Interviewer: The target is a DNA-binding protein from a Pseudomonadota bacterium: MVEYLSEKALAKRWGIDFRTLQKWRCQGIGPPFIKIGIAVRYTPQSIKKFEKEHMHSATNNRRFSHKKNSSTTKK

The starting antibody Fv, with residues prefixed H: or L: and numbered sequentially along each chain, is: VH: EVQLVESGPGLVQPSQSLSITCTVSGFSLTDANVHWVRQSPGKGLEWLGVIYPNGDTQYNAAFISRLSITKDNSKSQVFFKMNSLQPNDTAVYYCDRNGGEGGGIAYWGQGTLVTVSA VL: DVLMTQSPLSLPVSLGDQASISCRSSQTSSQPIPLVILEWYLQKPGQSPKLLIYKVYYRAYGVPDRFSGSGSGTDFTLKISRVEAEDLGVYYCFQISVNSYTFGGGTKLEIK

Folding the sequences together gives this model.
């Protein structure tokens, strides 16, 4: 059986308020979910797909600079 | 078959209120969001607001002071009311069920033209 | 609110050409979770808009595979690999974020 994550577990994984997940479900824009009674559950596969498709690091971002190549980040 | 049909007054005098009824069939208002959108020649499509299954609403900030969306689930009707109309509110008004709820299917009404005379 | 800037305003093509339409959000995503999810709509003359693409990448029911959506962050693109006559009309992007729903200004795809 596929192990499903609760909305609180997923919110903890992403570092967000679980109420954001509730709003996204109402808006129809979050990862796929199922309901078991009143409980909402997410599969690991749908979570990983959503992460790949929609979650992007801000790594370009913020300007890190060029201070040297100090940082060992690759380009 | 899913349908949404707008019914509105056609002509509105300046500073009056607009009331439009969206009658839905083929689905329950407890299962889907209903959005309101208008289209005018100068602005294209403009999102106005949404009512969610539980009755919560969200409005475009430019309209929130004069817009109210309500519904009657048992009558399958959504009610759009906008106050203080001006000539630049002339547009075709739509209700729609957007497809973002995981289905990839959106349904739009045919729209109703509302003209605000001078 | 999030603004959506759509370009070009008009895109004249010949049948069989590839077409590419872009949409840019005023909101930048610096979060691990996107602040903007995008849809694409086509409106043909005299008709209500029809959904083409949802959640940035996915074709709506019945939409041919010559339509594809791409993008991330603030920049989004709709491509049509081989334009057909039934593809002519006005295309709108539509963004969904927690506190905002916004259409782009539209792009008219027309025969040159």
């Amino acid at each position: 059986m596929v192990e499903y994550l609760s909305e609180k577990a997923l919110a903890k994984r992403w570092g967000i308020d679980f109420r954001t997940l509730q709003k996204w479900r109402c808006q129809g824009i979050g990862p796929p979910f199922i309901k078991i009674g009143i409980a909402v559950r997410y599969t690991p596969q749908s979570i990983k797909k959503f992460e790949k498709e929609h979650m992007h690091s801000a790594t370009n971002n913020r300007r890190f600079s060029h201070k040297k190549n100090s940082s060992t980040t690759k380009k | 078959e899913v349908q949404l049909v707008e019914s509105g007054p056609g002509l509105v005098q300046p500073s009056q209120s607009l009331s439009i009824t969206c009658t839905v069939s083929g689905f329950s208002l407890t299962d889907a969001n209903v959005h309101w959108v208008r289209q005018s020649p100068g602005k294209g499509l403009e999102w106005l607001g949404v009512i969610y299954p539980n009755g919560d609403t969200q409005y475009n900030a430019a309209f929130i002071s004069r817009l109210s969306i309500t519904k009657d689930n048992s009558k399958s009707q959504v009610f759009f009311k906008m106050n203080s109309l001006q000539p630049n509110d002339t547009a075709v008004y739509y209700c729609d069920r957007n497809g973002g709820e995981g289905g990839g299917i959106a349904y739009w009404g045919q729209g109703t033209l509302v003209t605000v005379s001078a | 609110d999030v603004l959506m800037t759509q370009s070009p305003l008009s895109l004249p093509v010949s049948l069989g050409d590839q077409a590419s339409i872009s949409c840019r959000s005023s909101q930048t995503s610096s979060q691990p979770i996107p602040l903007v999810i995008l849809e694409w709509y086509l409106q043909k003359p005299g008709q209500s808009p029809k959904l083409l693409i949802y959640k940035v990448y996915y074709r709506a029911y019945g939409v041919p595979d010559r339509f594809s959506g791409s993008g991330s962050g603030t920049d989004f693109t709709l491509k049509i690999s081989r334009v057909e006559a039934e593809d002519l009309g006005v295309y709108y992007c539509f963004q969904i974020s927690v506190n905002s729903y916004t259409f782009g200004g539209g792009t008219k795809l027309e025969i040159k």

Designer: All structures and changes in binding here are predictions, not measurements.

Interviewer: What does valine in place of L:Ile33 do? The isoleucine rests against the target's Trp14, Ile16, Trp24 and Met55.

Designer: Predicted affinity falls sharply, and no reliable pose emerges. Valine is just one carbon smaller, which suggests that this hydrophobic patch needs isoleucine's reach.

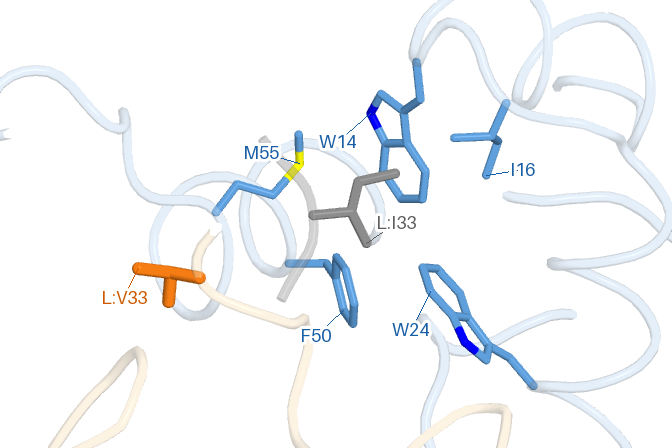
Valine in place of L:Ile33, overlaid on the earlier pose near target Trp14 and Trp24, with the old side chain gray, the new orange and target residues blue. In every panel, a dashed line is a polar contact in that particular model; only those that persist from model to model count as bonds in the text.

Interviewer: How about serine in place of H:Asp31, threonine in place of H:Gly100 and aspartate in place of L:Pro34?

Designer: H:Asp31 has no stable contact, the glycine grazes target Gly28, and the proline lies against His54 and Met55. This design is predicted to bind worse. Without a dependable pose, the contacts cannot say why.

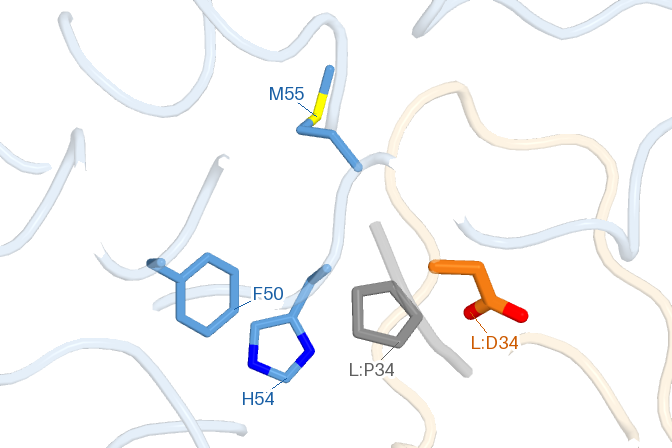
Aspartate in place of L:Pro34, beside target Phe50, His54 and Met55.

Interviewer: And serine in place of H:Asp31, with alanine in place of both H:Gly103 and L:Leu35?

Designer: None of the original residues touches the target consistently. The swaps are expected to hurt badly. The binder's placement becomes uncertain, and the old contacts offer no explanation.

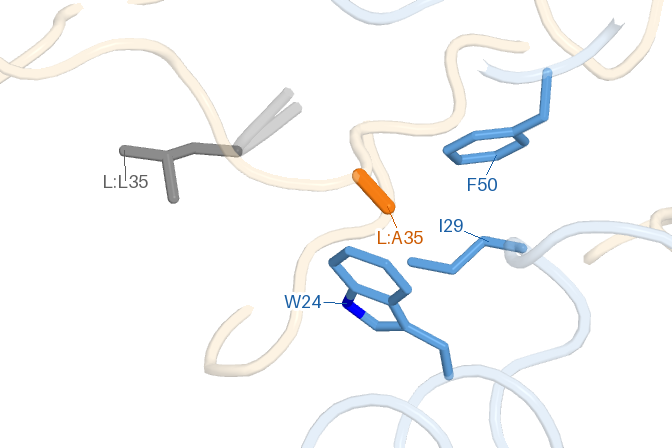
Alanine in place of L:Leu35, overlaid on the earlier pose near target Trp24, Ile29 and Phe50.

Interviewer: What about alanine in place of H:Gly103, aspartate in place of L:Pro34 and threonine in place of L:Val98, which leans on target Trp24?

Designer: Predicted affinity rises, making this the best design so far. In a shifted pose, the threonine hydrogen-bonds to target Trp24 and, through its backbone, to Lys23 and Gln27. The alanine brushes Gly28 and the aspartate His54. Threonine adds a hydroxyl to a valine-like shape, a plausible benefit, though no swap is isolated.

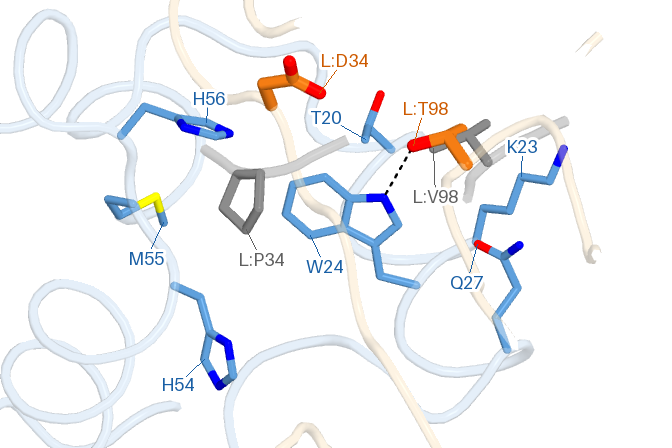
Threonine in place of L:Val98 and aspartate in place of L:Pro34, with target Lys23, Trp24, Gln27 and His54.

Interviewer: Building on that, what of asparagine in place of L:Asp34, tryptophan in place of L:Tyr58 and phenylalanine in place of L:Tyr101?

Designer: The aspartate skims target His54, L:Tyr58 hydrogen-bonds to Lys49 and Glu53, and L:Tyr101 rests on and bonds to Gln27. The design is predicted to bind far worse, with no credible pose. Losing both tyrosine hydroxyls may contribute.

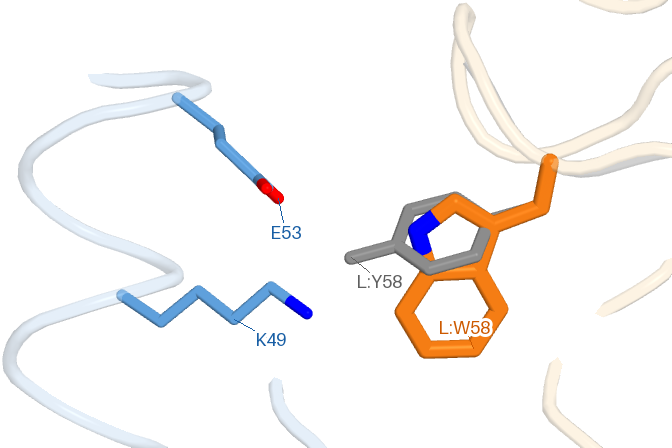
Tryptophan in place of L:Tyr58, overlaid on the earlier pose beside target Lys49 and Glu53.

Interviewer: What if the only swap is alanine in place of L:Leu35? That leucine now sits against target Trp24, Ile29 and Phe50.

Designer: It is predicted to improve binding and is carried forward. Alanine keeps those partners, while the pose moves and L:Ile33 gains target Phe50, Glu51 and His54. Hydrogen bonds from L:Lys55 and L:Tyr57 to the target's backbone disappear. A smaller side chain probably lets the loop settle differently. Its earlier appearance in a losing design suggests that context matters.

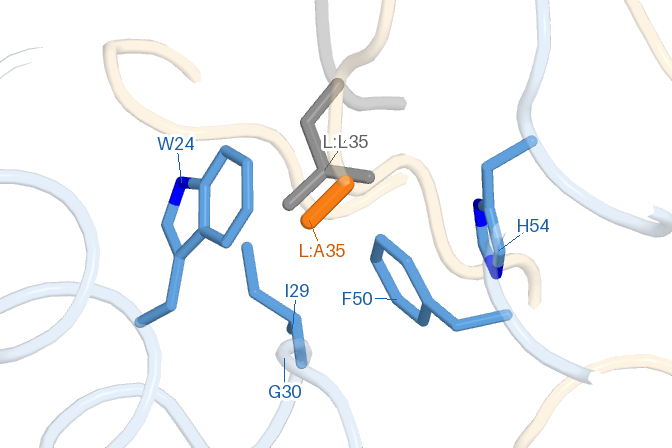
Alanine in place of L:Leu35, among target Trp24, Ile29 and Phe50.

Interviewer: Take threonine in place of H:Gly100, glycine in place of H:Glu101 and serine in place of L:Tyr57.

Designer: Of these, only the glutamate reaches the target, lightly, at Gly28. Predicted affinity is essentially unchanged, so the swaps are not kept. The pose shifts, but the new glycine still grazes Gly28 and the others stay unengaged. These side chains seem to contribute little.

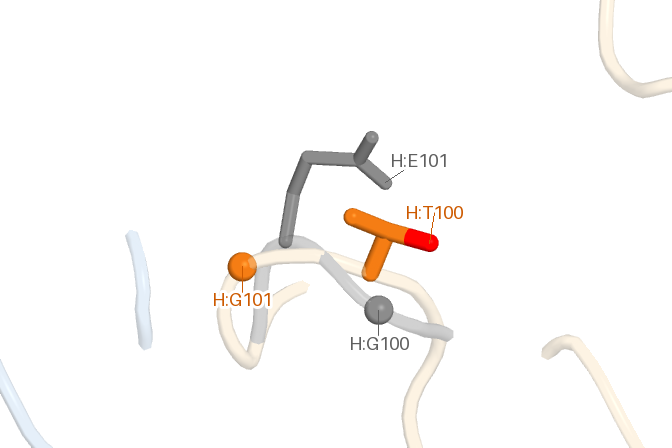
Glycine in place of H:Glu101 and threonine in place of H:Gly100, with the old binder overlaid on the new pose.

Interviewer: What follows from threonine in place of H:Asn33, asparagine in place of L:Ser97 and lysine in place of L:Tyr101?

Designer: H:Asn33 hydrogen-bonds to the backbone of target Cys26, while the serine's backbone and the tyrosine bond to Gln27. Predicted affinity falls steeply. No trustworthy pose remains, perhaps because this polar network is disrupted.

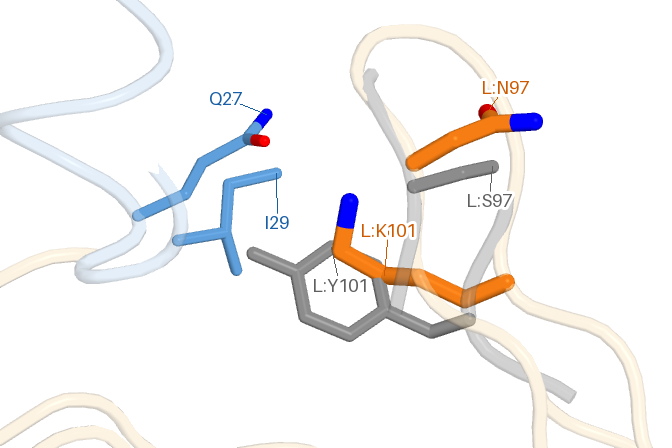
Asparagine in place of L:Ser97 and lysine in place of L:Tyr101, near target Gln27 and Ile29.

Interviewer: And tryptophan in place of H:Asp56, which has no lasting target contact?

Designer: It is predicted to bind about equally well and is set aside. The ring meets target Lys23 in an altered pose, and L:Asn99 gains a hydrogen bond to that lysine, but L:Tyr101 loses its bond to Gln27. The gains and the loss may cancel.

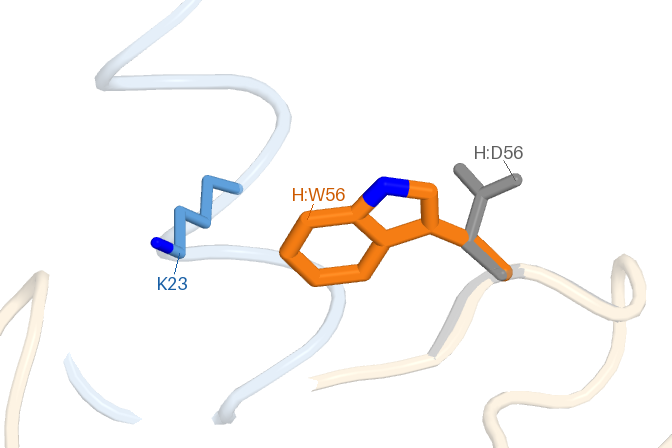
Tryptophan in place of H:Asp56 beside target Lys23, with the old binder overlaid on the new pose.

Interviewer: Consider threonine in place of H:Gln58, serine in place of L:Ile33 and leucine in place of L:Ser97.

Designer: The glutamine brushes target Lys23 and Gln27, the isoleucine contacts Trp14, Phe50, Glu51 and His54, and L:Ser97's backbone bonds to Gln27. These swaps are predicted to impair binding severely, leaving the pose unresolved. A small polar serine likely suits the aromatic patch poorly, echoing the valine result.

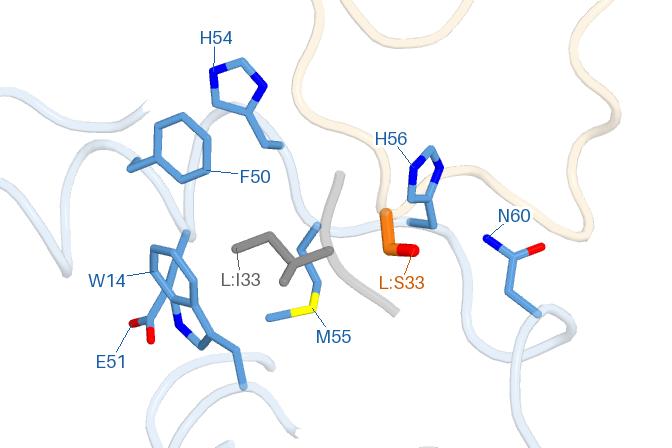
Serine in place of L:Ile33, overlaid on the earlier pose near target Trp14, Phe50 and His54.

Interviewer: How about aspartate in place of H:Asn33, methionine in place of H:Tyr52 and serine in place of L:Ala35?

Designer: The asparagine bonds to target Cys26's backbone, the tyrosine covers Cys26 and Gln27, and the alanine nestles among Trp24, Ile29 and Phe50. The design is predicted to bind much worse and cannot be placed reliably. Aspartate lacks asparagine's hydrogen-bond donor, and serine brings a hydroxyl into oily surroundings. Either could matter, as could the missing ring.

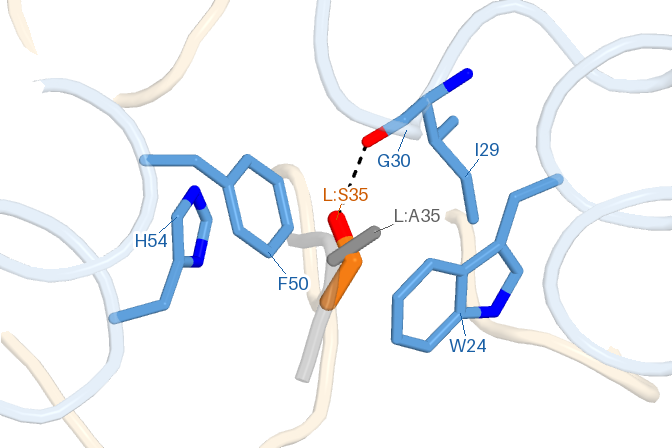
Serine in place of L:Ala35, among target Trp24, Ile29 and Phe50.

Interviewer: Suppose tryptophan in place of H:Asp56 returns, with glycine in place of L:Gln31 and serine in place of L:Val36?

Designer: The aspartate is unengaged, the glutamine skims target Ile16 and His56, and the valine grazes His54. The combination is expected to help and becomes the best design so far. Tryptophan now rests on target Cys26, while glycine and serine make only glancing contact. L:Asp34 gains a backbone-to-backbone hydrogen bond with His54, and L:Asn99 bonds to Lys23. L:Ile33 trades Glu51 and His54 for Trp24, and L:Ala35 loses Phe50. Since tryptophan alone makes little difference, the light-chain swaps probably contribute, perhaps by letting their loop adjust.

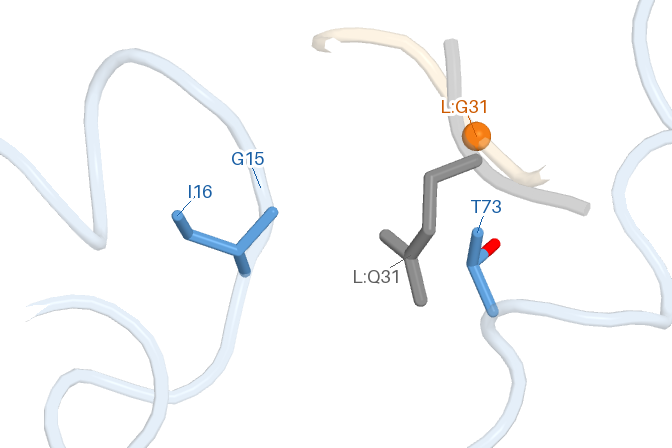
Glycine in place of L:Gln31, near target Gly15, Ile16 and Thr73.

Interviewer: From there, what about asparagine in place of L:Ser30, methionine in place of L:Ile33 and tyrosine in place of L:Thr98?

Designer: The serine brushes target Thr73, the isoleucine fits against Trp14, Trp24, Phe50 and Met55, and the threonine bonds to Lys23, Trp24 and Gln27. Predicted affinity falls. The pose moves, asparagine grazes Lys67, and methionine keeps only Trp14 and Phe50. Tyrosine preserves the backbone bonds but lies against Thr20 and Lys23. Both positions thus give up Trp24, a likely cost.

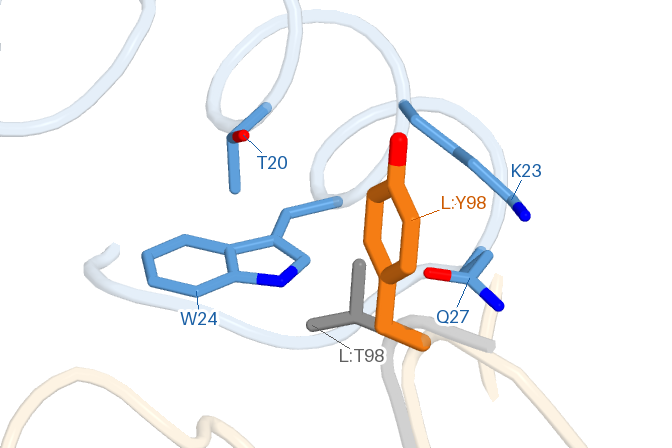
Tyrosine in place of L:Thr98, with target Thr20, Lys23, Trp24 and Gln27.

Interviewer: And tryptophan in place of H:Tyr52, asparagine in place of L:Asp34 and phenylalanine in place of L:Ile37?

Designer: The tyrosine covers target Cys26 and Gln27, the aspartate touches His56 and bonds through its backbone to His54, and the isoleucine meets Ile29. This is expected to hurt greatly. Tryptophan retains only Cys26, asparagine merely skims His54, and phenylalanine contacts Ile29 and His54. L:Pro32 also loses its backbone bond to His56. The larger rings may push the binder out of alignment.

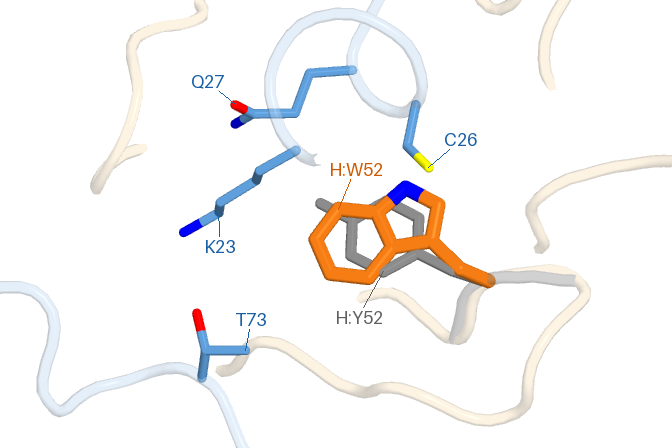
Tryptophan in place of H:Tyr52 near target Cys26 and Gln27, with the old binder overlaid on the new pose.

Interviewer: What of tyrosine in place of L:Ile33, glutamate in place of L:Thr98 and serine in place of L:Tyr101?

Designer: The isoleucine fills the hydrophobic patch, the threonine bonds to target Lys23, Trp24 and Gln27, and L:Tyr101 now just brushes Gln27. Predicted affinity falls a long way. The new tyrosine misses Trp24 and serine has no steady partner, though glutamate keeps threonine's bonds. So much survives that the contacts explain the loss only partly. Extra bulk in the patch or a charge beside Trp24 may be costly.

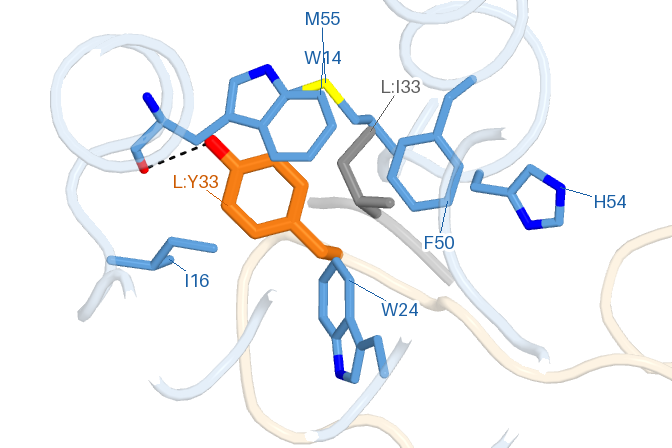
Tyrosine in place of L:Ile33, among target Trp14, Trp24, Phe50 and Met55.

Interviewer: What happens with threonine in place of H:Gly99, which has no consistent target contact?

Designer: It is predicted to impair binding. Threonine finds no partner either, but the pose shifts and H:Ala103 comes off target Gly28, even as L:Tyr101 regains its bond to Gln27. Glycine may allow a loop shape that a branched residue resists.

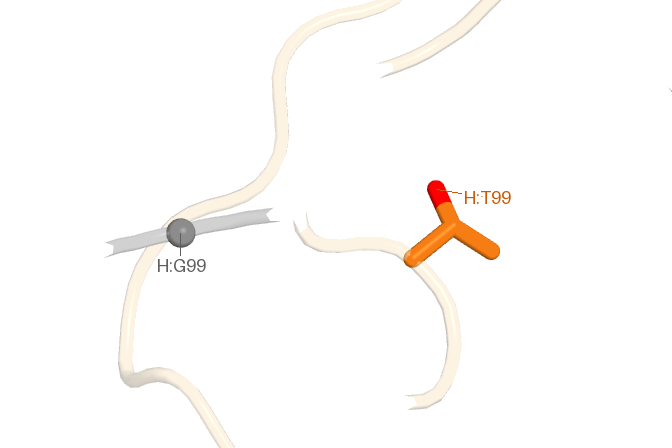
Threonine in place of H:Gly99, with the old binder overlaid on the new pose.

Interviewer: Which design is best overall?

Designer: The one carrying H:Trp56, H:Ala103, L:Gly31, L:Asp34, L:Ala35, L:Ser36 and L:Thr98. It is predicted to bind far better than the start, with moderate confidence in the modelled interface: VH: EVQLVESGPGLVQPSQSLSITCTVSGFSLTDANVHWVRQSPGKGLEWLGVIYPNGWTQYNAAFISRLSITKDNSKSQVFFKMNSLQPNDTAVYYCDRNGGEGAGIAYWGQGTLVTVSA VL: DVLMTQSPLSLPVSLGDQASISCRSSQTSSGPIDASILEWYLQKPGQSPKLLIYKVYYRAYGVPDRFSGSGSGTDFTLKISRVEAEDLGVYYCFQISTNSYTFGGGTKLEIK

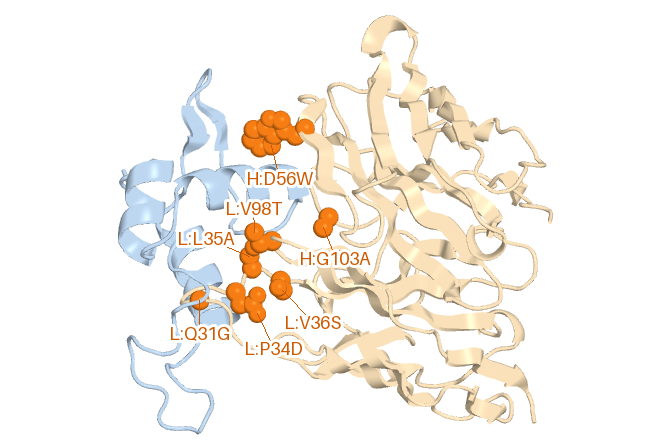
The final complex, with the target pale blue, the binder pale orange and side chains that differ from the start as orange spheres.

Interviewer: What does this target want from a binder?

Designer: The predictions favor closely fitted nonpolar side chains on its hydrophobic face: L:Ile33 against target Trp14, Trp24, Phe50 and Met55, little L:Ala35 against Trp24 and Ile29, and L:Ile37 and L:Ile96 on Ile29.

Around that face they favor hydrogen bonds. Compact, polar L:Thr98 engages target Trp24, the backbones of L:Ser97 and L:Thr98 hold Gln27, L:Asn99 reaches Lys23, and H:Asn33 meets the backbone of Cys26, a residue covered by aromatic H:Tyr52 and H:Trp56. The backbones of L:Pro32 and L:Asp34 pair with target His56 and His54.

They argue most directly against shortening L:Ile33 or putting threonine in place of H:Gly99. Bulkier residues at L:33 or L:98, a polar one at L:35, and replacements for H:Asn33, H:Tyr52 or L:Tyr101 also look unfavorable, though that evidence comes only from combined swaps.